# Side-chain swaps in a minibinder against a homeobox-leucine zipper protein

The target is a homeobox-leucine zipper protein from Mesangiospermae.

Target sequence: MEKCEEVGHGEDDLSDDGSQIGEKKKRLNLEQVKALEKSFELGNKLEPERKMQLAKALGLQPRQIAIWFQNRRARWKTKQLEKDYDVLKKQFDALKAENDALQAQNKKLHAEVIISSLQKQSTDQIN

Starting binder: DEEEMEELERELEELLRMKEEAGDDEAALMVIKRRAIRVMARAVALERRMRRIMRRRMRRAGGDDPELERESDEMDARFDRMGDMYQEIMAPR

Folding the sequences together gives this model.
Amino acid sequence: MEKCEEVGHGEDDLSDDGSQIGEKKKRLNLEQVKALEKSFELGNKLEPERKMQLAKALGLQPRQIAIWFQNRRARWKTKQLEKDYDVLKKQFDALKAENDALQAQNKKLHAEVIISSLQKQSTDQIN
Amino acid sequence: DEEEMEELERELEELLRMKEEAGDDEAALMVIKRRAIRVMARAVALERRMRRIMRRRMRRAGGDDPELERESDEMDARFDRMGDMYQEIMAPR
């Protein structure tokens, strides 16, 4: 029951990334992938001129380049969201810890005031 | 889908305005950024769904349909603008 749950390989759901019906002939070789990754690092938005240059250089159709970039950007966006969430969670946790510490200090101070008041009251009664 | 896209765009525009009005209010900024993350998670999911639909439409049209390609480019531009707004919301200062 968990087999499709291991679909953490989201890239496979995108196997129709320009590869056509029938066969799975969309396999990019290692050199093509390296070139695409390098181009993505220079800019994750794909301008028409760069798309055509990559298609020519790699022997791929412009549509294949576009689909590859779309899939890669989707993973990049998800990673960015996870990173941003982690940063924000750390900020929230730090603020909560500070708040908890201040509340504990307030309780301690309030108890000291009450005890001091009771001791004064008790001393006044003895005499 | 189009209604959800317009809603998400509106939410990001509102959050960006709220960030600019919040100034250095760190608690307000934290709330704004948390909402922005949630809005963008919805936008990423919507984008994946709409791209699946668009790829199907392009296959059925025979692969060479300039009108569908223009629609796809316009869709991508809208999600790029949302990403730009998000980055601006999350940026320091």

All structures and binding effects described here, however plausible, are computed predictions and not measurements.

## Histidine in place of Arg48

Arg48, on the binder's second helix, only grazes the target's Ala74. After the swap, the binder is predicted to match the affinity of the starting design, which remains the template, the best design so far. Histidine makes no lasting contact with the target, so the light touch of arginine probably contributes little.

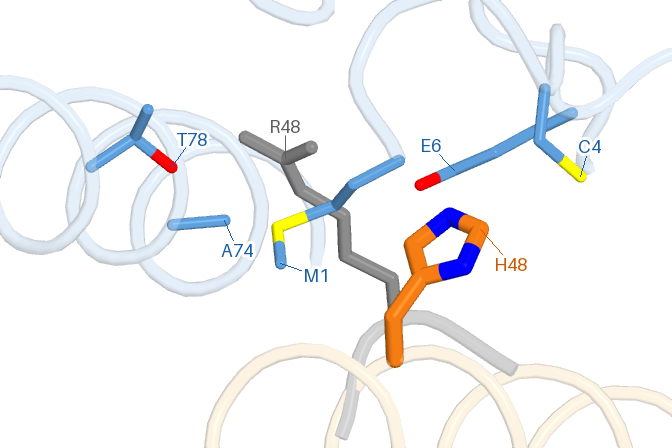
Histidine (orange) in place of Arg48 (gray), with target residues in blue, including Ala74 and Thr78. Each close-up shows one of several predicted models, with close polar atoms joined by dashes; the discussion ignores those that don't recur across predictions.

## Leucine in place of Arg51

One turn along the helix, Arg51 rests against the target's Gln70. The leucine mutant's predicted binding is far weaker than the template's. No reliable bound arrangement emerges. Leucine cannot hydrogen-bond through its side chain and may fit this polar surface poorly, but there are no contacts from which to confirm a cause.

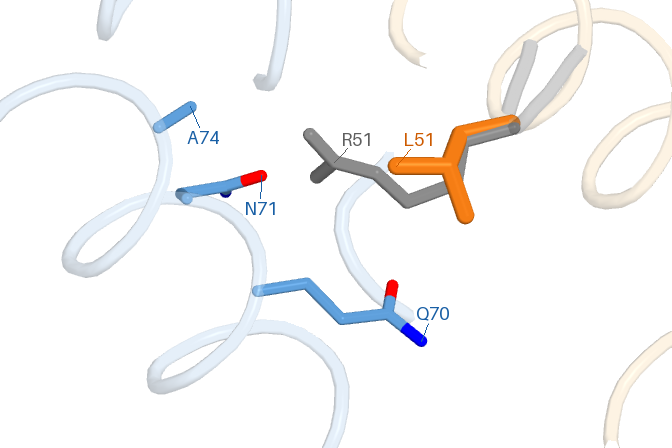
Leucine in place of Arg51, overlaid on the template's pose, with the target's Gln70, Asn71 and Ala74.

## Serine in place of Arg51

The same arginine beside the target's Gln70 now gives way to a small polar residue. The predicted consequence is greatly weakened binding. Serine hydrogen-bonds to Gln70, but the binder shifts: its Val44 leaves the target's Lys77, and its Arg55 loses a hydrogen bond to Gln70. The new bond apparently cannot make up for the lost packing.

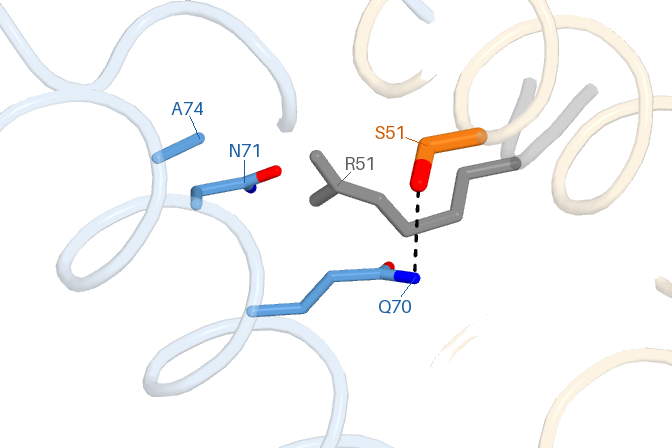
Serine in place of Arg51, with the target's Gln70, Asn71 and Ala74.

## Arginine in place of Ile37

Ile37, also on the second helix, lies against the target's Asp84 and Tyr85. In prediction, this mutant looks like a long step backward, and it finds no dependable docking position. Although arginine could in principle pair with Asp84, it probably pays heavily for bringing a charge between the target's Leu81, Tyr85 and Leu88.

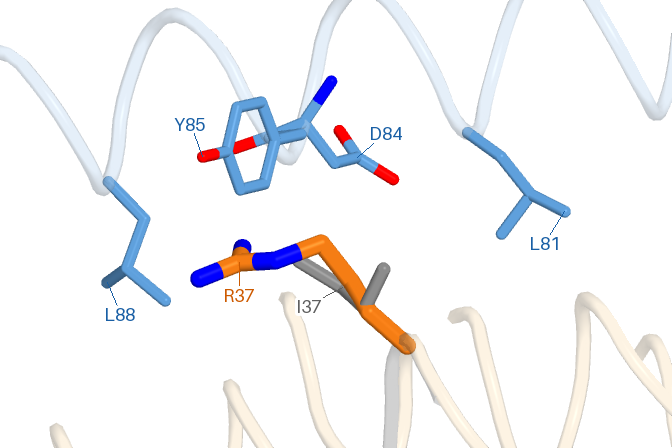
Arginine in place of Ile37, overlaid on the template's pose, with the target's Leu81, Asp84, Tyr85 and Leu88.

## Glutamine in place of Met40

The binder's Met40 leans on the target's Leu81. After the swap, the binder is expected to gain affinity, and this mutant becomes the template. Glutamine, similar in length but more polar, leans on the same leucine. The contacts do not explain the gain.

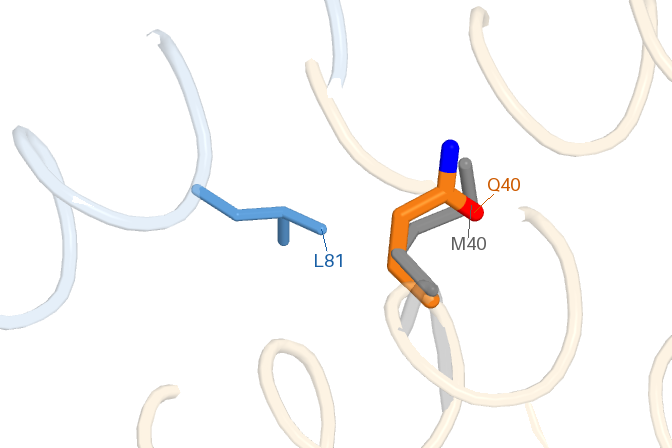
Glutamine in place of Met40, with the target's Leu81.

## Isoleucine in place of Met30

Near the start of the second helix, Met30 covers the target's Leu88, Gln91, Phe92 and Leu95. The isoleucine mutant's predicted binding is on par with the template's, and methionine stays. Isoleucine reaches the same residues, while the binder's Tyr86 settles against the target's Asp84. This largely hydrophobic patch seems to accept a branched side chain as readily as a straight one.

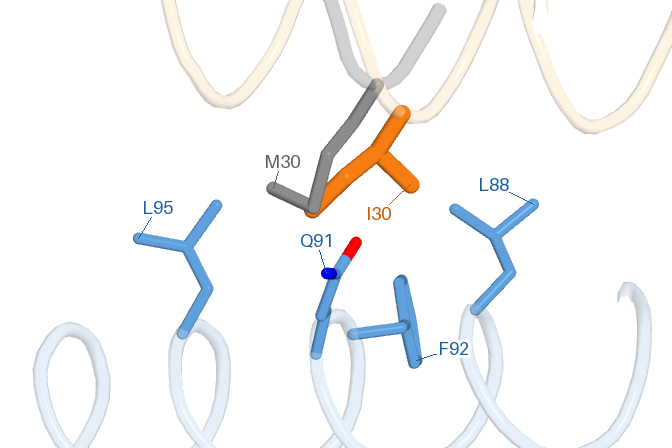
Isoleucine in place of Met30, with the target's Leu88, Gln91, Phe92 and Leu95.

## Glutamine in place of Glu47

The binder's Glu47 forms a salt bridge with the target's Lys77. The computed consequence of removing its charge is preserved binding, and the template is unchanged. Glutamine hydrogen-bonds to the same lysine, suggesting that a neutral acceptor is partner enough.

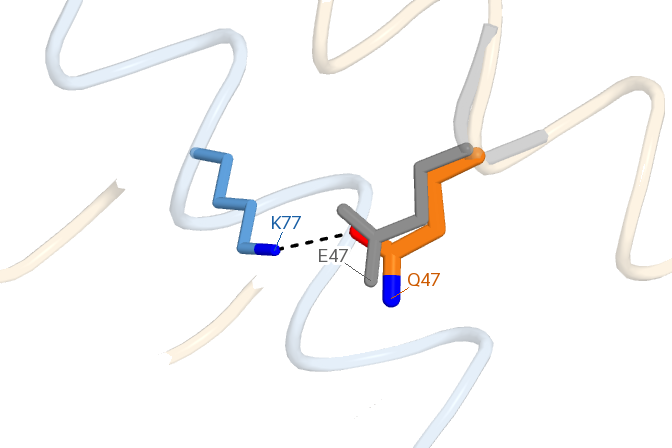
Glutamine in place of Glu47, with the target's Lys77.

## Asparagine in place of Ala41

The binder's Ala41 just brushes the target's Leu81. The mutant looks like a wash in prediction and is set aside. Asparagine is equally remote from the leucine, so the position is probably peripheral. Elsewhere, the binder's Arg52 pairs with the target's Asp12 and its Tyr86 meets the target's Asp84, without evident benefit.

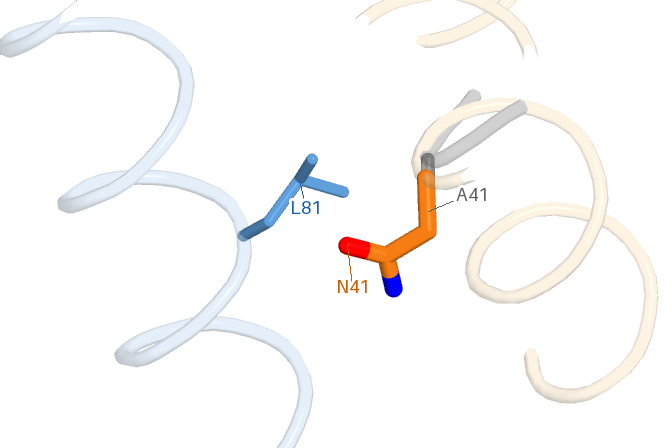
Asparagine in place of Ala41, with the target's Leu81.

## Phenylalanine in place of Asp80

On the binder's third helix, Asp80 touches the target's Lys45 and forms a salt bridge with its Arg73. After the swap, predicted affinity is level with the template's, so aspartate stays. The ring lies against both basic residues, while the binder's Asp84 loses its salt bridge to Lys45. Packing along these long side chains may offset the lost charge pairs.

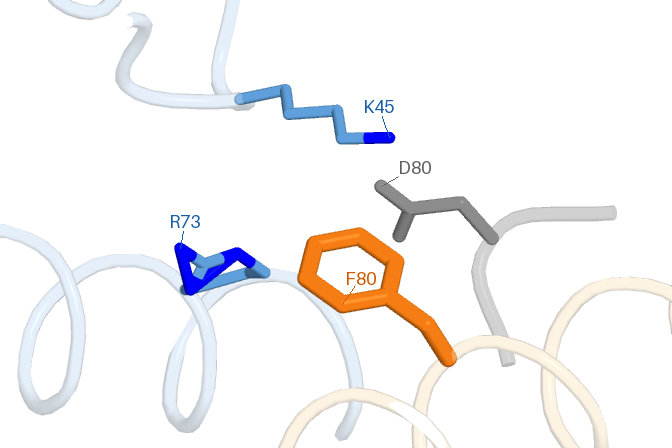
Phenylalanine in place of Asp80, with the target's Lys45 and Arg73.

## Phenylalanine in place of Gln40

The glutamine introduced at binder position 40 rests on the target's Leu81. Modelled binding of the phenylalanine mutant is comparable to the template's, and glutamine is retained. The ring keeps Leu81 and also reaches the target's Lys77. Since an amide and an aromatic ring fare alike, polarity alone is unlikely to explain the earlier gain over methionine.

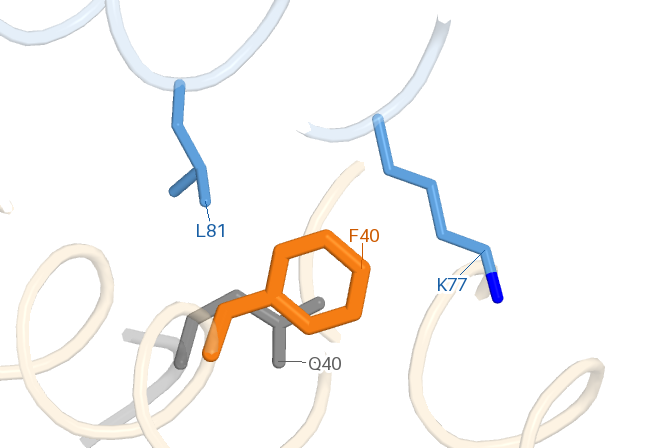
Phenylalanine in place of Gln40, with the target's Lys77 and Leu81.

## Asparagine in place of Asp80

This swap keeps the shape of Asp80, which touches the target's Lys45 and pairs with its Arg73, but removes the charge. The expected consequence is unchanged binding, and the template stands. Asparagine stays against Lys45 and hydrogen-bonds to Arg73. The binder's Gly63 adds a backbone hydrogen bond to the target's Arg63, and its Tyr86 contacts the target's Asp84. As with phenylalanine, the negative charge appears dispensable.

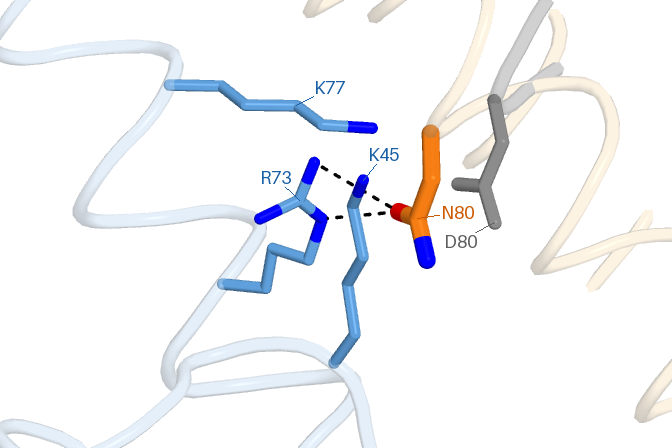
Asparagine in place of Asp80, with the target's Lys45, Arg73 and Lys77.

## Valine in place of Met30

Met30 spans the target's Leu88, Gln91, Phe92 and Leu95, and valine is considerably shorter. The mutant looks like a draw in prediction and is not carried forward. Valine reaches only Leu88, and the binder's Tyr86 again meets the target's Asp84. Full coverage of this end of the site seems unnecessary.

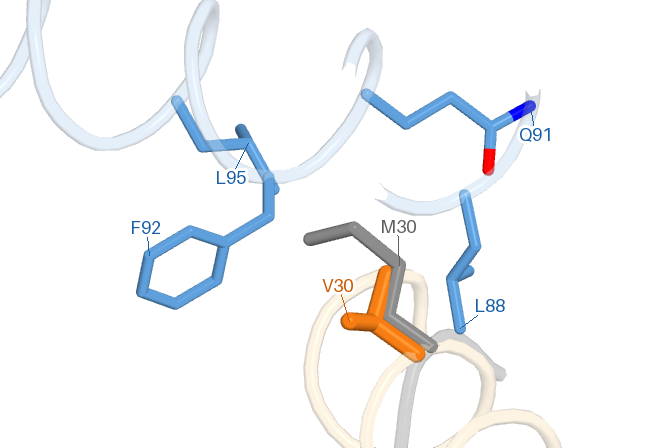
Valine in place of Met30, with the target's Leu88, Gln91, Phe92 and Leu95.

## Phenylalanine in place of Ile37

Ile37, against the target's Asp84 and Tyr85, now becomes aromatic. After the swap, the binder is predicted to equal the template, which keeps isoleucine. The ring holds those contacts and extends to the target's Leu81 and Leu88. The binder's Arg34, Tyr86 and Met90 gain packing on the target's Phe92, Asp84 and Leu88, respectively. However, its Met30 loses Leu88, and its own Asp84 parts from the target's Lys45. Gains and losses may cancel; given the arginine result, hydrophobic character seems to matter more here than size.

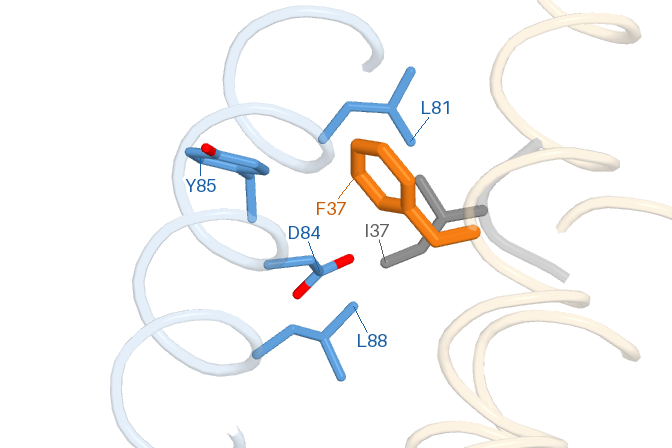
Phenylalanine in place of Ile37, with the target's Leu81, Asp84, Tyr85 and Leu88.

## Methionine in place of Arg34

The binder's Arg34 scarcely reaches the target's Leu88. The methionine mutant's computed binding is much like the template's, and arginine stays. Methionine does nestle against Leu88, but the binder's Met30 and Lys33 already contact that leucine, perhaps leaving little to gain.

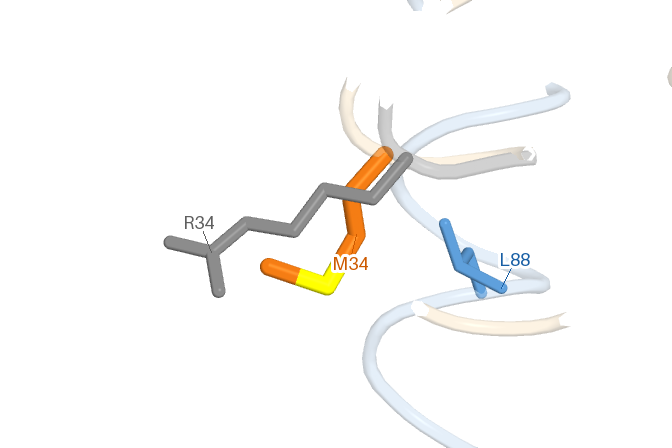
Methionine in place of Arg34, with the target's Leu88.

## Valine in place of Arg51

Arg51 still rests on the target's Gln70, in a template that now carries Gln40. The predicted consequence of valine is preserved binding, and the swap is not adopted. Valine keeps the Gln70 contact, but the binder moves. Its Asp76 gains a salt bridge with the target's Arg73, while its Arg55 and Asp84 lose their bonds to the target's Gln70 and Lys45. The contacts leave unclear why valine is tolerated when leucine is not, and the different templates complicate the comparison.

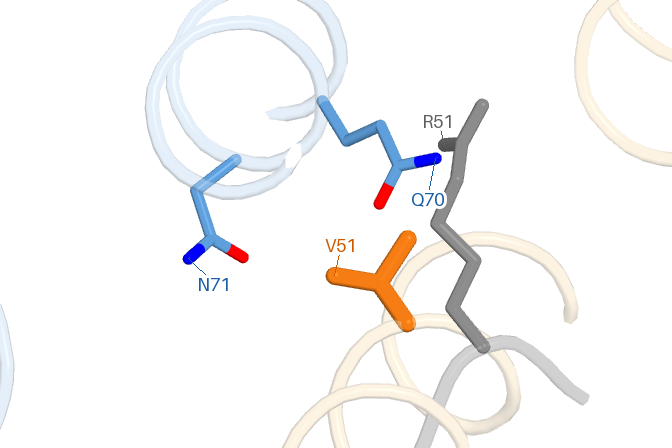
Valine in place of Arg51, with the target's Gln70 and Asn71.

## Glutamine in place of Arg51

Here the arginine against the target's Gln70 becomes a neutral, unbranched amide. In prediction the mutant looks like an improvement, and it becomes the template. Glutamine keeps the packing on Gln70. The binder's Asp76 now hydrogen-bonds to that same residue, and its Arg48 and Tyr86 settle on the target's Ala74 and Asp84. Glutamine may be long enough to preserve the contact, unlike serine, yet compact enough to let its neighbours approach.

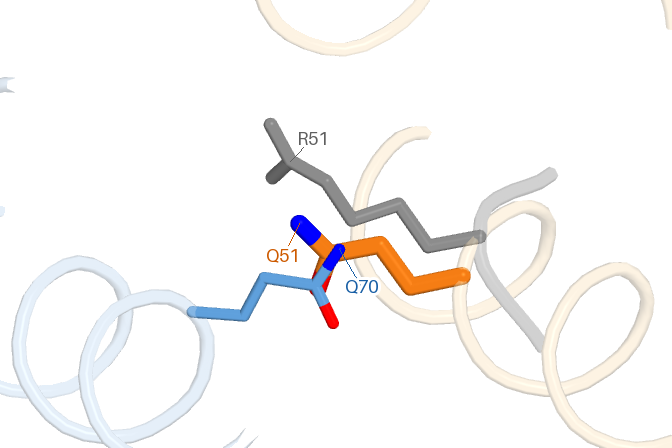
Glutamine in place of Arg51, with the target's Gln70.

## Leucine in place of Met58

Near the end of the second helix, Met58 makes only glancing contact with the target's Arg63. After the swap, expected affinity is level with the template's, and methionine stays. Leucine touches Arg63 just as lightly, suggesting that neither side chain contributes much to binding.

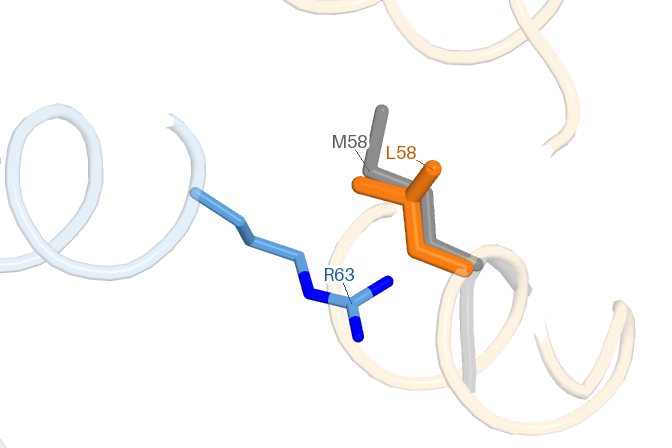
Leucine in place of Met58, with the target's Arg63.

## The resulting design

The best design carries glutamine in place of both Met40 and Arg51. It is predicted to bind more strongly than the starting binder, with a confidently modelled interface.

Final binder: DEEEMEELERELEELLRMKEEAGDDEAALMVIKRRAIRVQARAVALERRMQRIMRRRMRRAGGDDPELERESDEMDARFDRMGDMYQEIMAPR

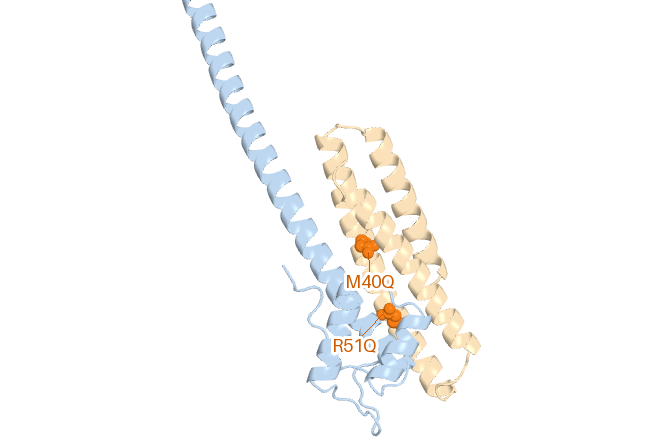
The final complex, with the target in pale blue, the binder in pale orange, and the changed side chains, Gln40 and Gln51, as orange spheres.

## What the target wants from a binder

The predictions favor a helix that follows the target from a hydrophobic stretch to a polar one. Along the first, binder position 37 needs a hydrophobic side chain, isoleucine or phenylalanine, against the target's Asp84 and Tyr85. Position 40 does best with glutamine or phenylalanine on the target's Leu81. Position 30 accepts methionine, isoleucine or valine at the target's Leu88.

Along the polar stretch, the predictions favor glutamine at binder position 51, against the target's Gln70. The binder's Arg55 and Asp76 hydrogen-bond to that residue, its Arg59 pairs with the target's Asp16 and Asp17, and its Val44 and Tyr86 rest on the target's Lys77 and Leu81, though none of these is tested by a swap. The charges at binder positions 47 and 80 are individually replaceable, and the swaps at 34, 41, 48 and 58 make little difference.

The choices to avoid are arginine at position 37 and, at least in the starting design, leucine or serine at position 51. Added contacts alone do not reliably raise predicted affinity.